# A nanobody interface on a sigma-70 family sigma factor

The target is a sigma-70 family RNA polymerase sigma factor from Oscillospiraceae, or possibly one domain of it. The binding site is largely helical and intersperses charged side chains with exposed hydrophobic ones. All structures and binding effects described here are computed rather than measured.

Target sequence: MNITRERVDSLLKGYRKERPTLTVLLEQELSKEMPSRSTAETLDKELSLYSALVESVMKLNSHDRPVVLFHYFSEEHISISDTAAHFDIDPSTVCRILARAKKSLALIMNRNEGT

Starting nanobody (VHH) sequence: QVQLQESGGGLVAAGGSLRLSCAASGNIFGIIQMGWYRQAPGKERELVASIWSIGTTNYADSVKGRFTISRDNAKNTVYLAMASLKPEDTAVYYCAAAELGKINFGSGGPGRYNYWGQGTQVTVSS

The two are predicted to dock like this:
């Protein structure tokens, strides 16, 4: 599979809201008397991308990782300006870091998908 | 790779209480469900309790009302609080975990889990 920067952006934006919904759907499917194997496998595959994303974030360089974790993985939505204020840097610098990080994450995730 | 470390087993008198812990370490980001199984001598391994990452719990009928499973996501640790213990609860208790992307959808029960602890002995004397 080829993970694009656009897919990484989608996964990052969906982590807080879409990932929990998919988790509930998978649990519900697996609790059925007669689960749909194809539905469960599809949900499992999509959810595993979120897990691979988090694993890949931990492999980012020490300058980018804290910014990505704060901006996308805090309990609440954090704006670009709030992220910039937290790290005492310009909002344009945050945007540059996040763009670089998405490129790095796509590369890391493609390596981790194996073969 | 995920490692599971159980603790808290031991010998206890009937009516007593124990609390088992299972700490998960390693590449834990894909763990969606954890649970406790037990195996008494001459019996098949059976589900005791399980908990999904979102907090939903399941219990075997034989332990409902006496055992409570809980999870501390910050510590990646699952607990089994056991109360009103009976000699019939005597078994080796195993912690198990299921990883996204590796779930065996053709098997229910213990076949679903990818990782197992070494087990901890619980002995309930009369």
């Amino acid at each position: 599979m080829n993970i694009t920067r656009e897919r990484v952006d989608s996964l990052l934006k969906g982590y807080r809201k879409e990932r929990p919904t998919l988790t509930v759907l998978l649990e519900q499917e697996l609790s059925k008397e007669m689960p749909s194997r194809s539905t469960a496998e599809t949900l499992d595959k999509e959810l595993s991308l979120y897990s691979a994303l988090v694993e890949s974030v931990m492999k980012l360089n020490s300058h980018d990782r804290p910014v990505v974790l704060f901006h996308y993985f805090s309990e609440e939505h954090i704006s670009i300006s709030d992220t910039a204020a937290h790290f005492d840097i310009d909002p344009s610098t945050v945007c540059r870091i996040l763009a670089r990080a998405k490129k790095s994450l796509a590369l890391i995730m493609n390596r981790n998908e194996g073969t | 790779q995920v490692q599971l470390q159980e603790s808290g087993g031991g010998l206890v008198a009937a009516g007593g209480s124990l609390r088992l812990s299972c700490a998960a370490s390693g590449n834990i980001f894909g763990i969606i469900q954890m649970g406790w199984y037990r195996q008494a001598p001459g019996k098949e391994r059976e589900l005791v309790a399980s908990i999904w990452s979102i907090g939903t719990t399941n219990y075997a009928d034989s332990v409902k009302g006496r055992f409570t499973i809980s999870r501390d996501n910050a510590k990646n640790t699952v607990y089994l609080a056991m109360a009103s213990l009976k000699p019939e609860d005597t078994a080796v208790y195993y912690c198990a975990a299921a990883e996204l992307g590796k779930i065996n959808f053709g098997s229910g029960g213990p076949g679903r889990y990818n990782y197992w602890g070494q087990g901890t002995q619980v002995t309930v004397s009369s």

Numbering is sequential along each chain and follows no antibody scheme. Each variant is compared with its parent, the best design so far.

## CDR2 and its neighbouring loops

With W52F/I54T, the nanobody is predicted to bind far more tightly, and this variant becomes the parent. In CDR2, Phe52 gives up the tryptophan's hydrogen bond to target Glu27 but still rests against Glu27 and Leu30. Binder Ile54 lay against target Thr23 and Val24, whereas Thr54 hydrogen-bonds to Glu27 through both backbone and side chain. A hydroxyl suits this carboxylate and may explain the gain, although neither change is tested alone.

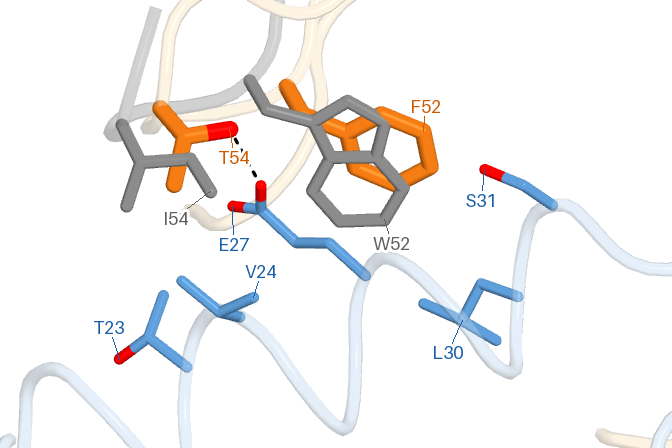
W52F/I54T near target Thr23, Val24, Glu27 and Leu30, with old side chains gray, new ones orange and target residues blue. Only one of the repeated predictions is pictured each time, with dashes for its possible hydrogen bonds; some don't hold up in repeat predictions, and the text doesn't count them.

N27L/G30Q/F52N/S53R, spanning CDR1 and CDR2, strongly disfavors predicted binding. No reliable pose emerges, so any explanation rests on the parent's contacts. The changes remove the Asn27 amide and Ser53 hydroxyl, which bond to target Glu55 and Glu27 respectively, along with the ring covering target Leu30.

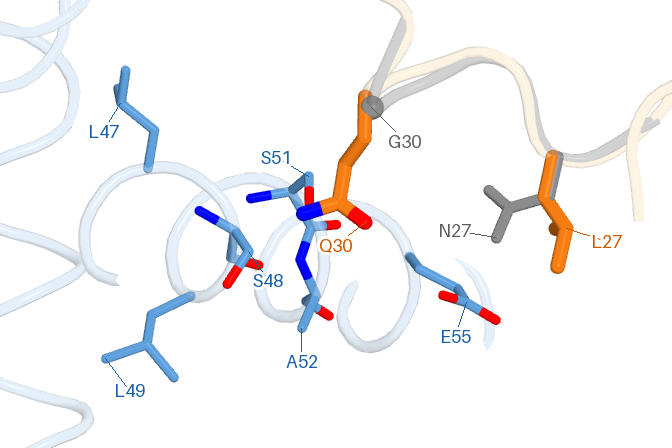
G30Q and N27L, superposed on the parent's pose, near target Ser48, Ser51 and Glu55.

The modelled grip of the T54K/G101I variant loosens sharply, and its placement is uncertain. Lysine complements the charge of target Glu27 but may not reproduce threonine's short hydrogen bonds. In CDR3, isoleucine could crowd the spot where the Gly101 backbone bonds to target Asp44.

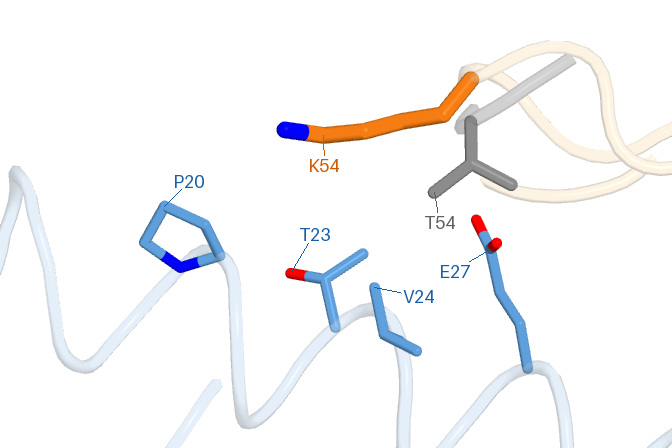
T54K beside target Pro20, Thr23, Val24 and Glu27.

The computed effect of T54S/G101D is highly unfavorable, again without a dependable pose. Serine retains a hydroxyl for target Glu27, so suspicion falls more on binder Asp101, which would bring negative charge close to target Asp44.

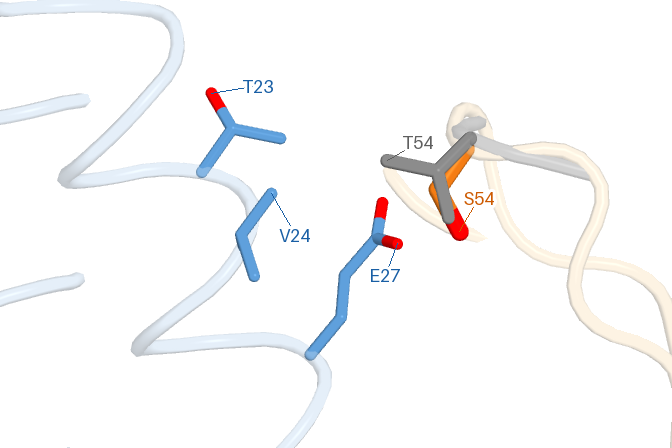
T54S, superposed on the parent's pose, beside target Thr23, Val24 and Glu27.

## CDR1 and the hydrophobic contacts

The binder is altered by N27R/F29H/T54S/L100G, and its predicted grip loosens. Arg27 loses the hydrogen bond to target Glu55, His29 leaves target Val54 and Met58, and Gly100 lacks the side chain that lay against target Leu47 and Ser48. Ser54 keeps only the backbone bond to target Glu27. New contacts, including a salt bridge from binder Lys102 to target Glu55, apparently fail to compensate.

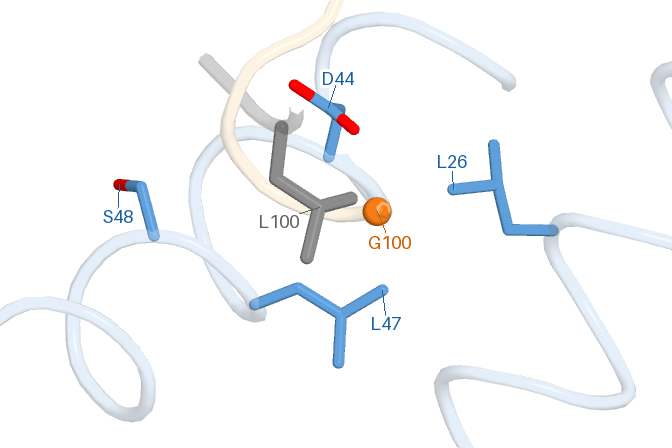
L100G among target Leu26, Asp44, Leu47 and Ser48.

With F29S/R112N, the nanobody is expected to bind far more loosely. The complex cannot be modelled with confidence, but both replacements are shorter than the originals. Serine probably cannot cover target Val54 and Met58, and asparagine may fall short of target Leu30, whose backbone accepts a hydrogen bond from Arg112 of CDR3.

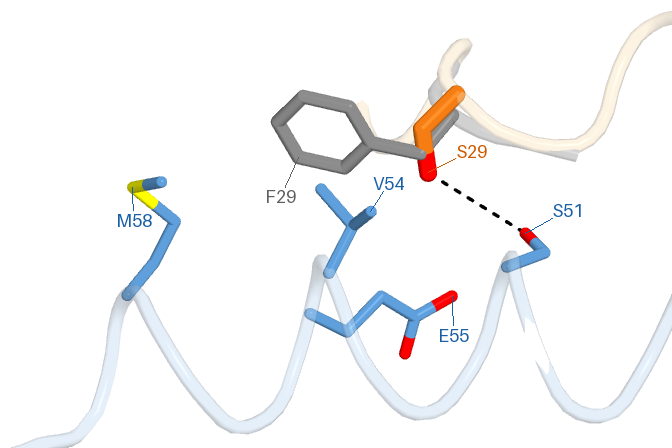
F29S facing target Ser51, Val54, Glu55 and Met58.

G30L/I32G/F52Y/F105L has a roughly neutral influence on predicted binding, and the parent is retained. The binder's new Leu30 reaches target Arg19, Tyr50 and Ser51, while Tyr52 bonds to the backbone of the target's own Leu30. Conversely, Gly32 loses the packing against target Leu26 and Glu27, Leu105 keeps only target Ala40 and Glu41, and binder Asn27 releases target Glu55. Gains and losses plausibly cancel.

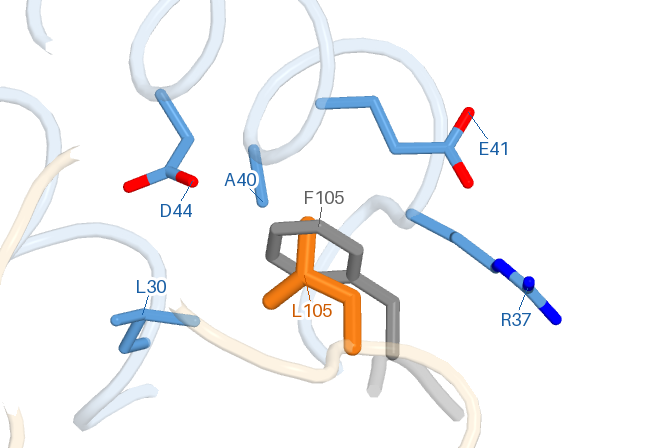
F105L among target Leu30, Arg37, Ala40, Glu41 and Asp44.

The computed grip of the I32M/S53Y variant loosens. Met32 preserves isoleucine's contacts with target Leu26 and Glu27 and adds Thr23. Tyr53, however, only grazes target Arg19 and Thr23 and forfeits serine's hydrogen bonds to Glu27, which seems the likelier cost.

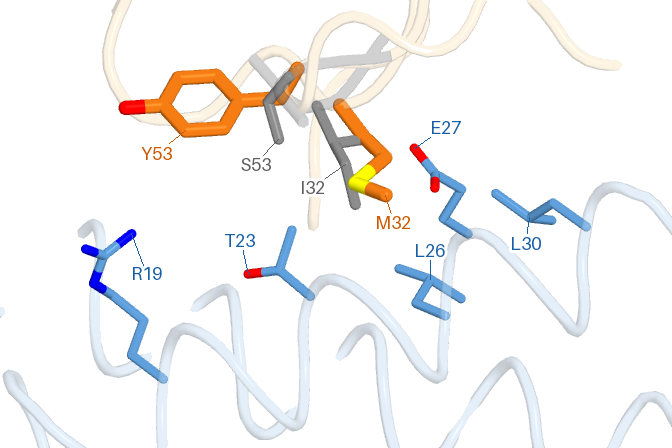
I32M/S53Y near target Arg19, Thr23, Leu26 and Glu27.

The predicted effect of F29S/G101R is strongly unfavorable. No convincing binding mode is found, perhaps because two regions are disturbed together: CDR1 loses its ring against target Val54 and Met58, and CDR3 acquires bulk where its backbone approaches target Asp44.

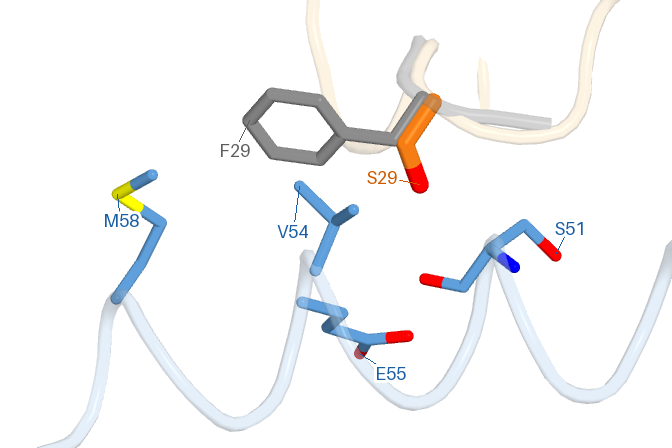
F29S, superposed on the parent's pose, near target Val54, Glu55 and Met58.

The binder receives G30S/I32V/F52Y/T54Y, and its modelled grip is greatly weakened, leaving the pose unresolved. Tyr52 has already appeared in a neutral variant, so Tyr54 is a more plausible cause. Its hydroxyl probably lies too far from the backbone to engage target Glu27 as threonine's does.

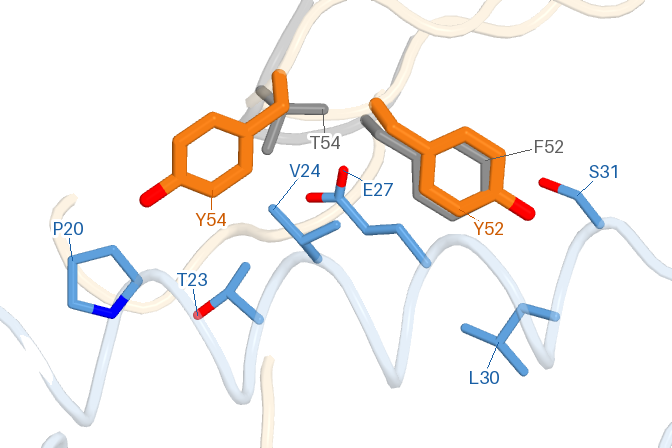
T54Y and F52Y near target Thr23, Glu27, Leu30 and Ser31.

With I32T/G106A, the nanobody is predicted to bind more loosely. Thr32 loses isoleucine's hold on target Leu26 and Glu27, while Ala106 in CDR3 gains only a glancing contact with target Arg37. Binder Ser53 and Thr54 also lose hydrogen bonds to target Glu27, suggesting that these changes indirectly unsettle CDR2.

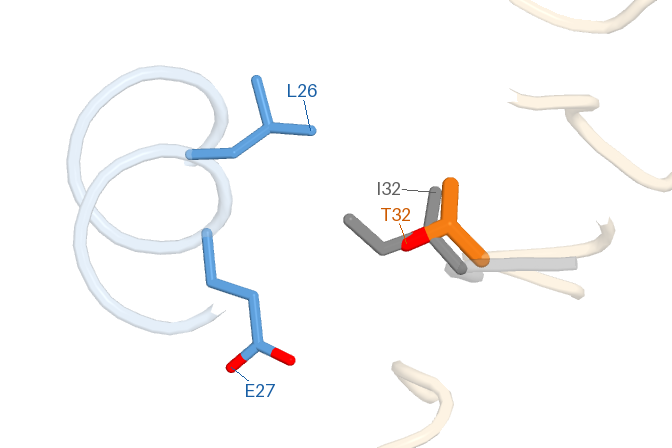
I32T beside target Leu26 and Glu27.

## CDR3 and the surface around target Asp44

L100W/I103N, within CDR3, strongly disfavors computed binding and yields no trustworthy pose. In the parent, Leu100 lies against target Leu47 and Ser48, and Ile103 against target Asp44. Tryptophan may be too large for the first position, and asparagine too polar for the second.

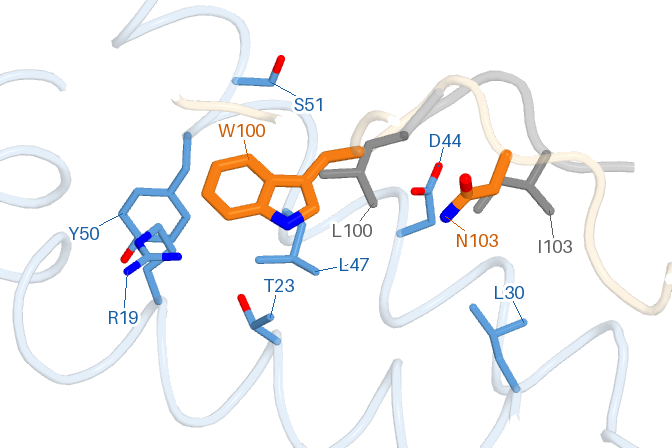
L100W/I103N near target Leu30, Asp44, Leu47 and Tyr50.

The expected grip of the N27R/G101P/I103F/R112K variant loosens greatly. Its geometry is uncertain, but proline lacks the amide hydrogen that Gly101 can offer target Asp44. The other changes may also disturb contacts with target Glu55, Asp44 and Leu30.

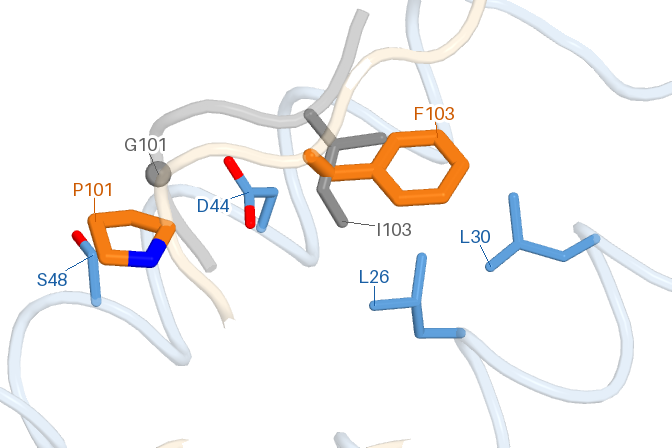
I103F and G101P near target Leu26, Leu30, Asp44 and Ser48.

The predicted effect of F105H/N114S is favorable, and this variant becomes the parent. His105 relinquishes phenylalanine's contacts with target Leu30 and Arg37, keeps those with Ala40, Glu41 and Asp44, and adds a hydrogen bond to Asp44. A polar ring plausibly suits this acidic patch better. Binder position 114 makes no persistent contact before or after, although an indirect contribution remains possible.

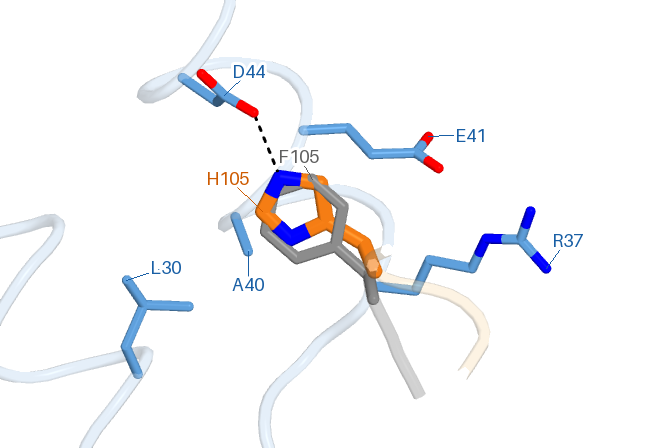
F105H among target Leu30, Arg37, Ala40, Glu41 and Asp44.

The binder is altered by G101R/R112Y, and its computed grip is much loosened, with no reliable pose. The changes put at risk the parent's hydrogen bonds to target Asp44 and the Leu30 backbone. Every variant replacing Gly101 fares similarly, which suggests a need for glycine, though that position is never changed alone.

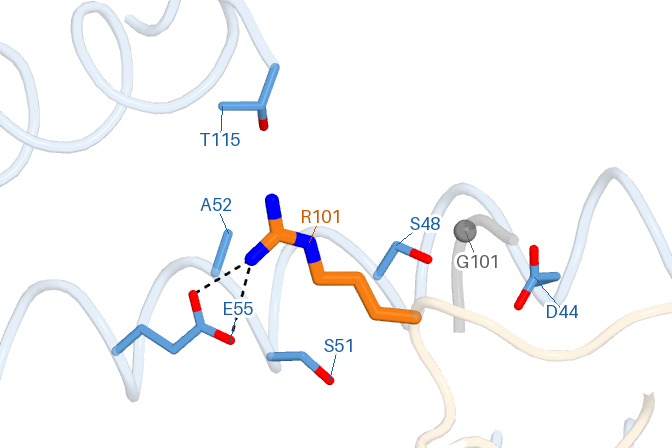
G101R near target Asp44, Ser48, Ser51 and Glu55.

## CDR2 and CDR3 around target Glu27 and Leu30

With Q33L/S53E/G108P/R112Y, the nanobody is predicted to bind more tightly, and all four changes are carried forward. Glu53 forms a salt bridge with target Arg19 and keeps the backbone bond to target Glu27, although it replaces serine's side-chain bond with a nearby like charge. Pro108 gains contact with target Pro35. Tyr112 still lies against target Leu30 without arginine's hydrogen bond, and its acceptance here further implicates G101R in the preceding variant. Binder position 33 remains out of steady contact, and Ile103 eases away from target Asp44. The salt bridge and proline packing are plausible sources of the gain, but neither is isolated.

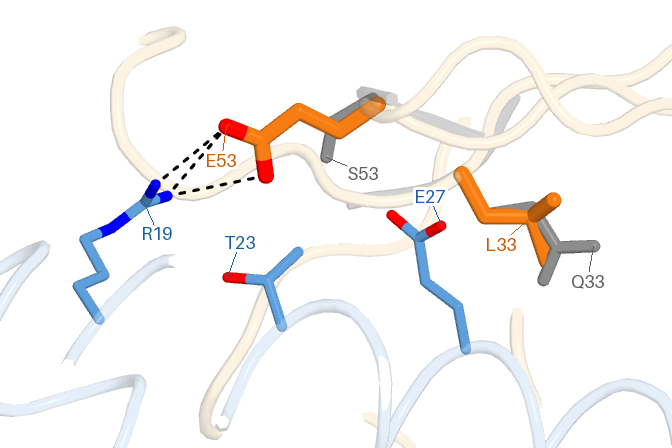
S53E and Q33L, shown with target Arg19, Thr23 and Glu27.

E53T/I103V strongly disfavors predicted binding. Thr53 loses both the salt bridge to target Arg19 and the backbone bond to Glu27, whereas Val103 shortens a side chain already in marginal contact. CDR1 also loses packing against target Glu27, Glu55 and Met58, and a new bond from binder Thr56 to target Glu27 does not offset these losses. Since serine served earlier parents without a salt bridge, threonine's branched shape may be part of the problem.

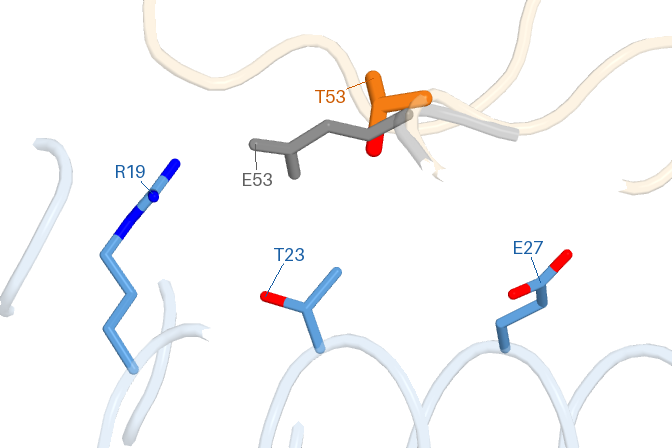
E53T near target Arg19, Thr23 and Glu27.

## The assembled interface

The best design carries Q33L/W52F/S53E/I54T/F105H/G108P/R112Y/N114S. It is predicted to bind far better than the starting nanobody, and its interface is modelled with moderate confidence.

Final sequence: QVQLQESGGGLVAAGGSLRLSCAASGNIFGIILMGWYRQAPGKERELVASIFETGTTNYADSVKGRFTISRDNAKNTVYLAMASLKPEDTAVYYCAAAELGKINHGSPGPGYYSYWGQGTQVTVSS

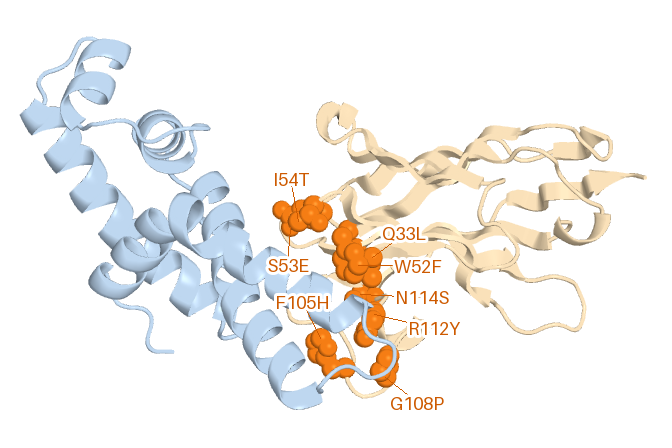
The final complex, with the target pale blue, the binder pale orange and side chains that differ from the start as orange spheres.

The predictions favor a binder that offers hydrogen bonds to three target carboxylates: Glu27 from Thr54 and the backbone at position 53, Asp44 from His105 and the Gly101 backbone, and Glu55 from Asn27. They also favor nonpolar packing around these bonds, with Phe29 on target Val54 and Met58, Ile32 on target Leu26, Leu100 on target Leu47, and an aromatic residue at position 52 on target Leu30. Glutamate facing target Arg19 and proline facing target Pro35 appear to extend the interface usefully.

The predictions weigh against replacing binder Gly101, making Phe29 small or polar, greatly changing the size of Leu100, placing long or bulky side chains at position 54, or putting arginine, tyrosine or threonine at position 53. Because every variant combines changes, each of these preferences remains an inference.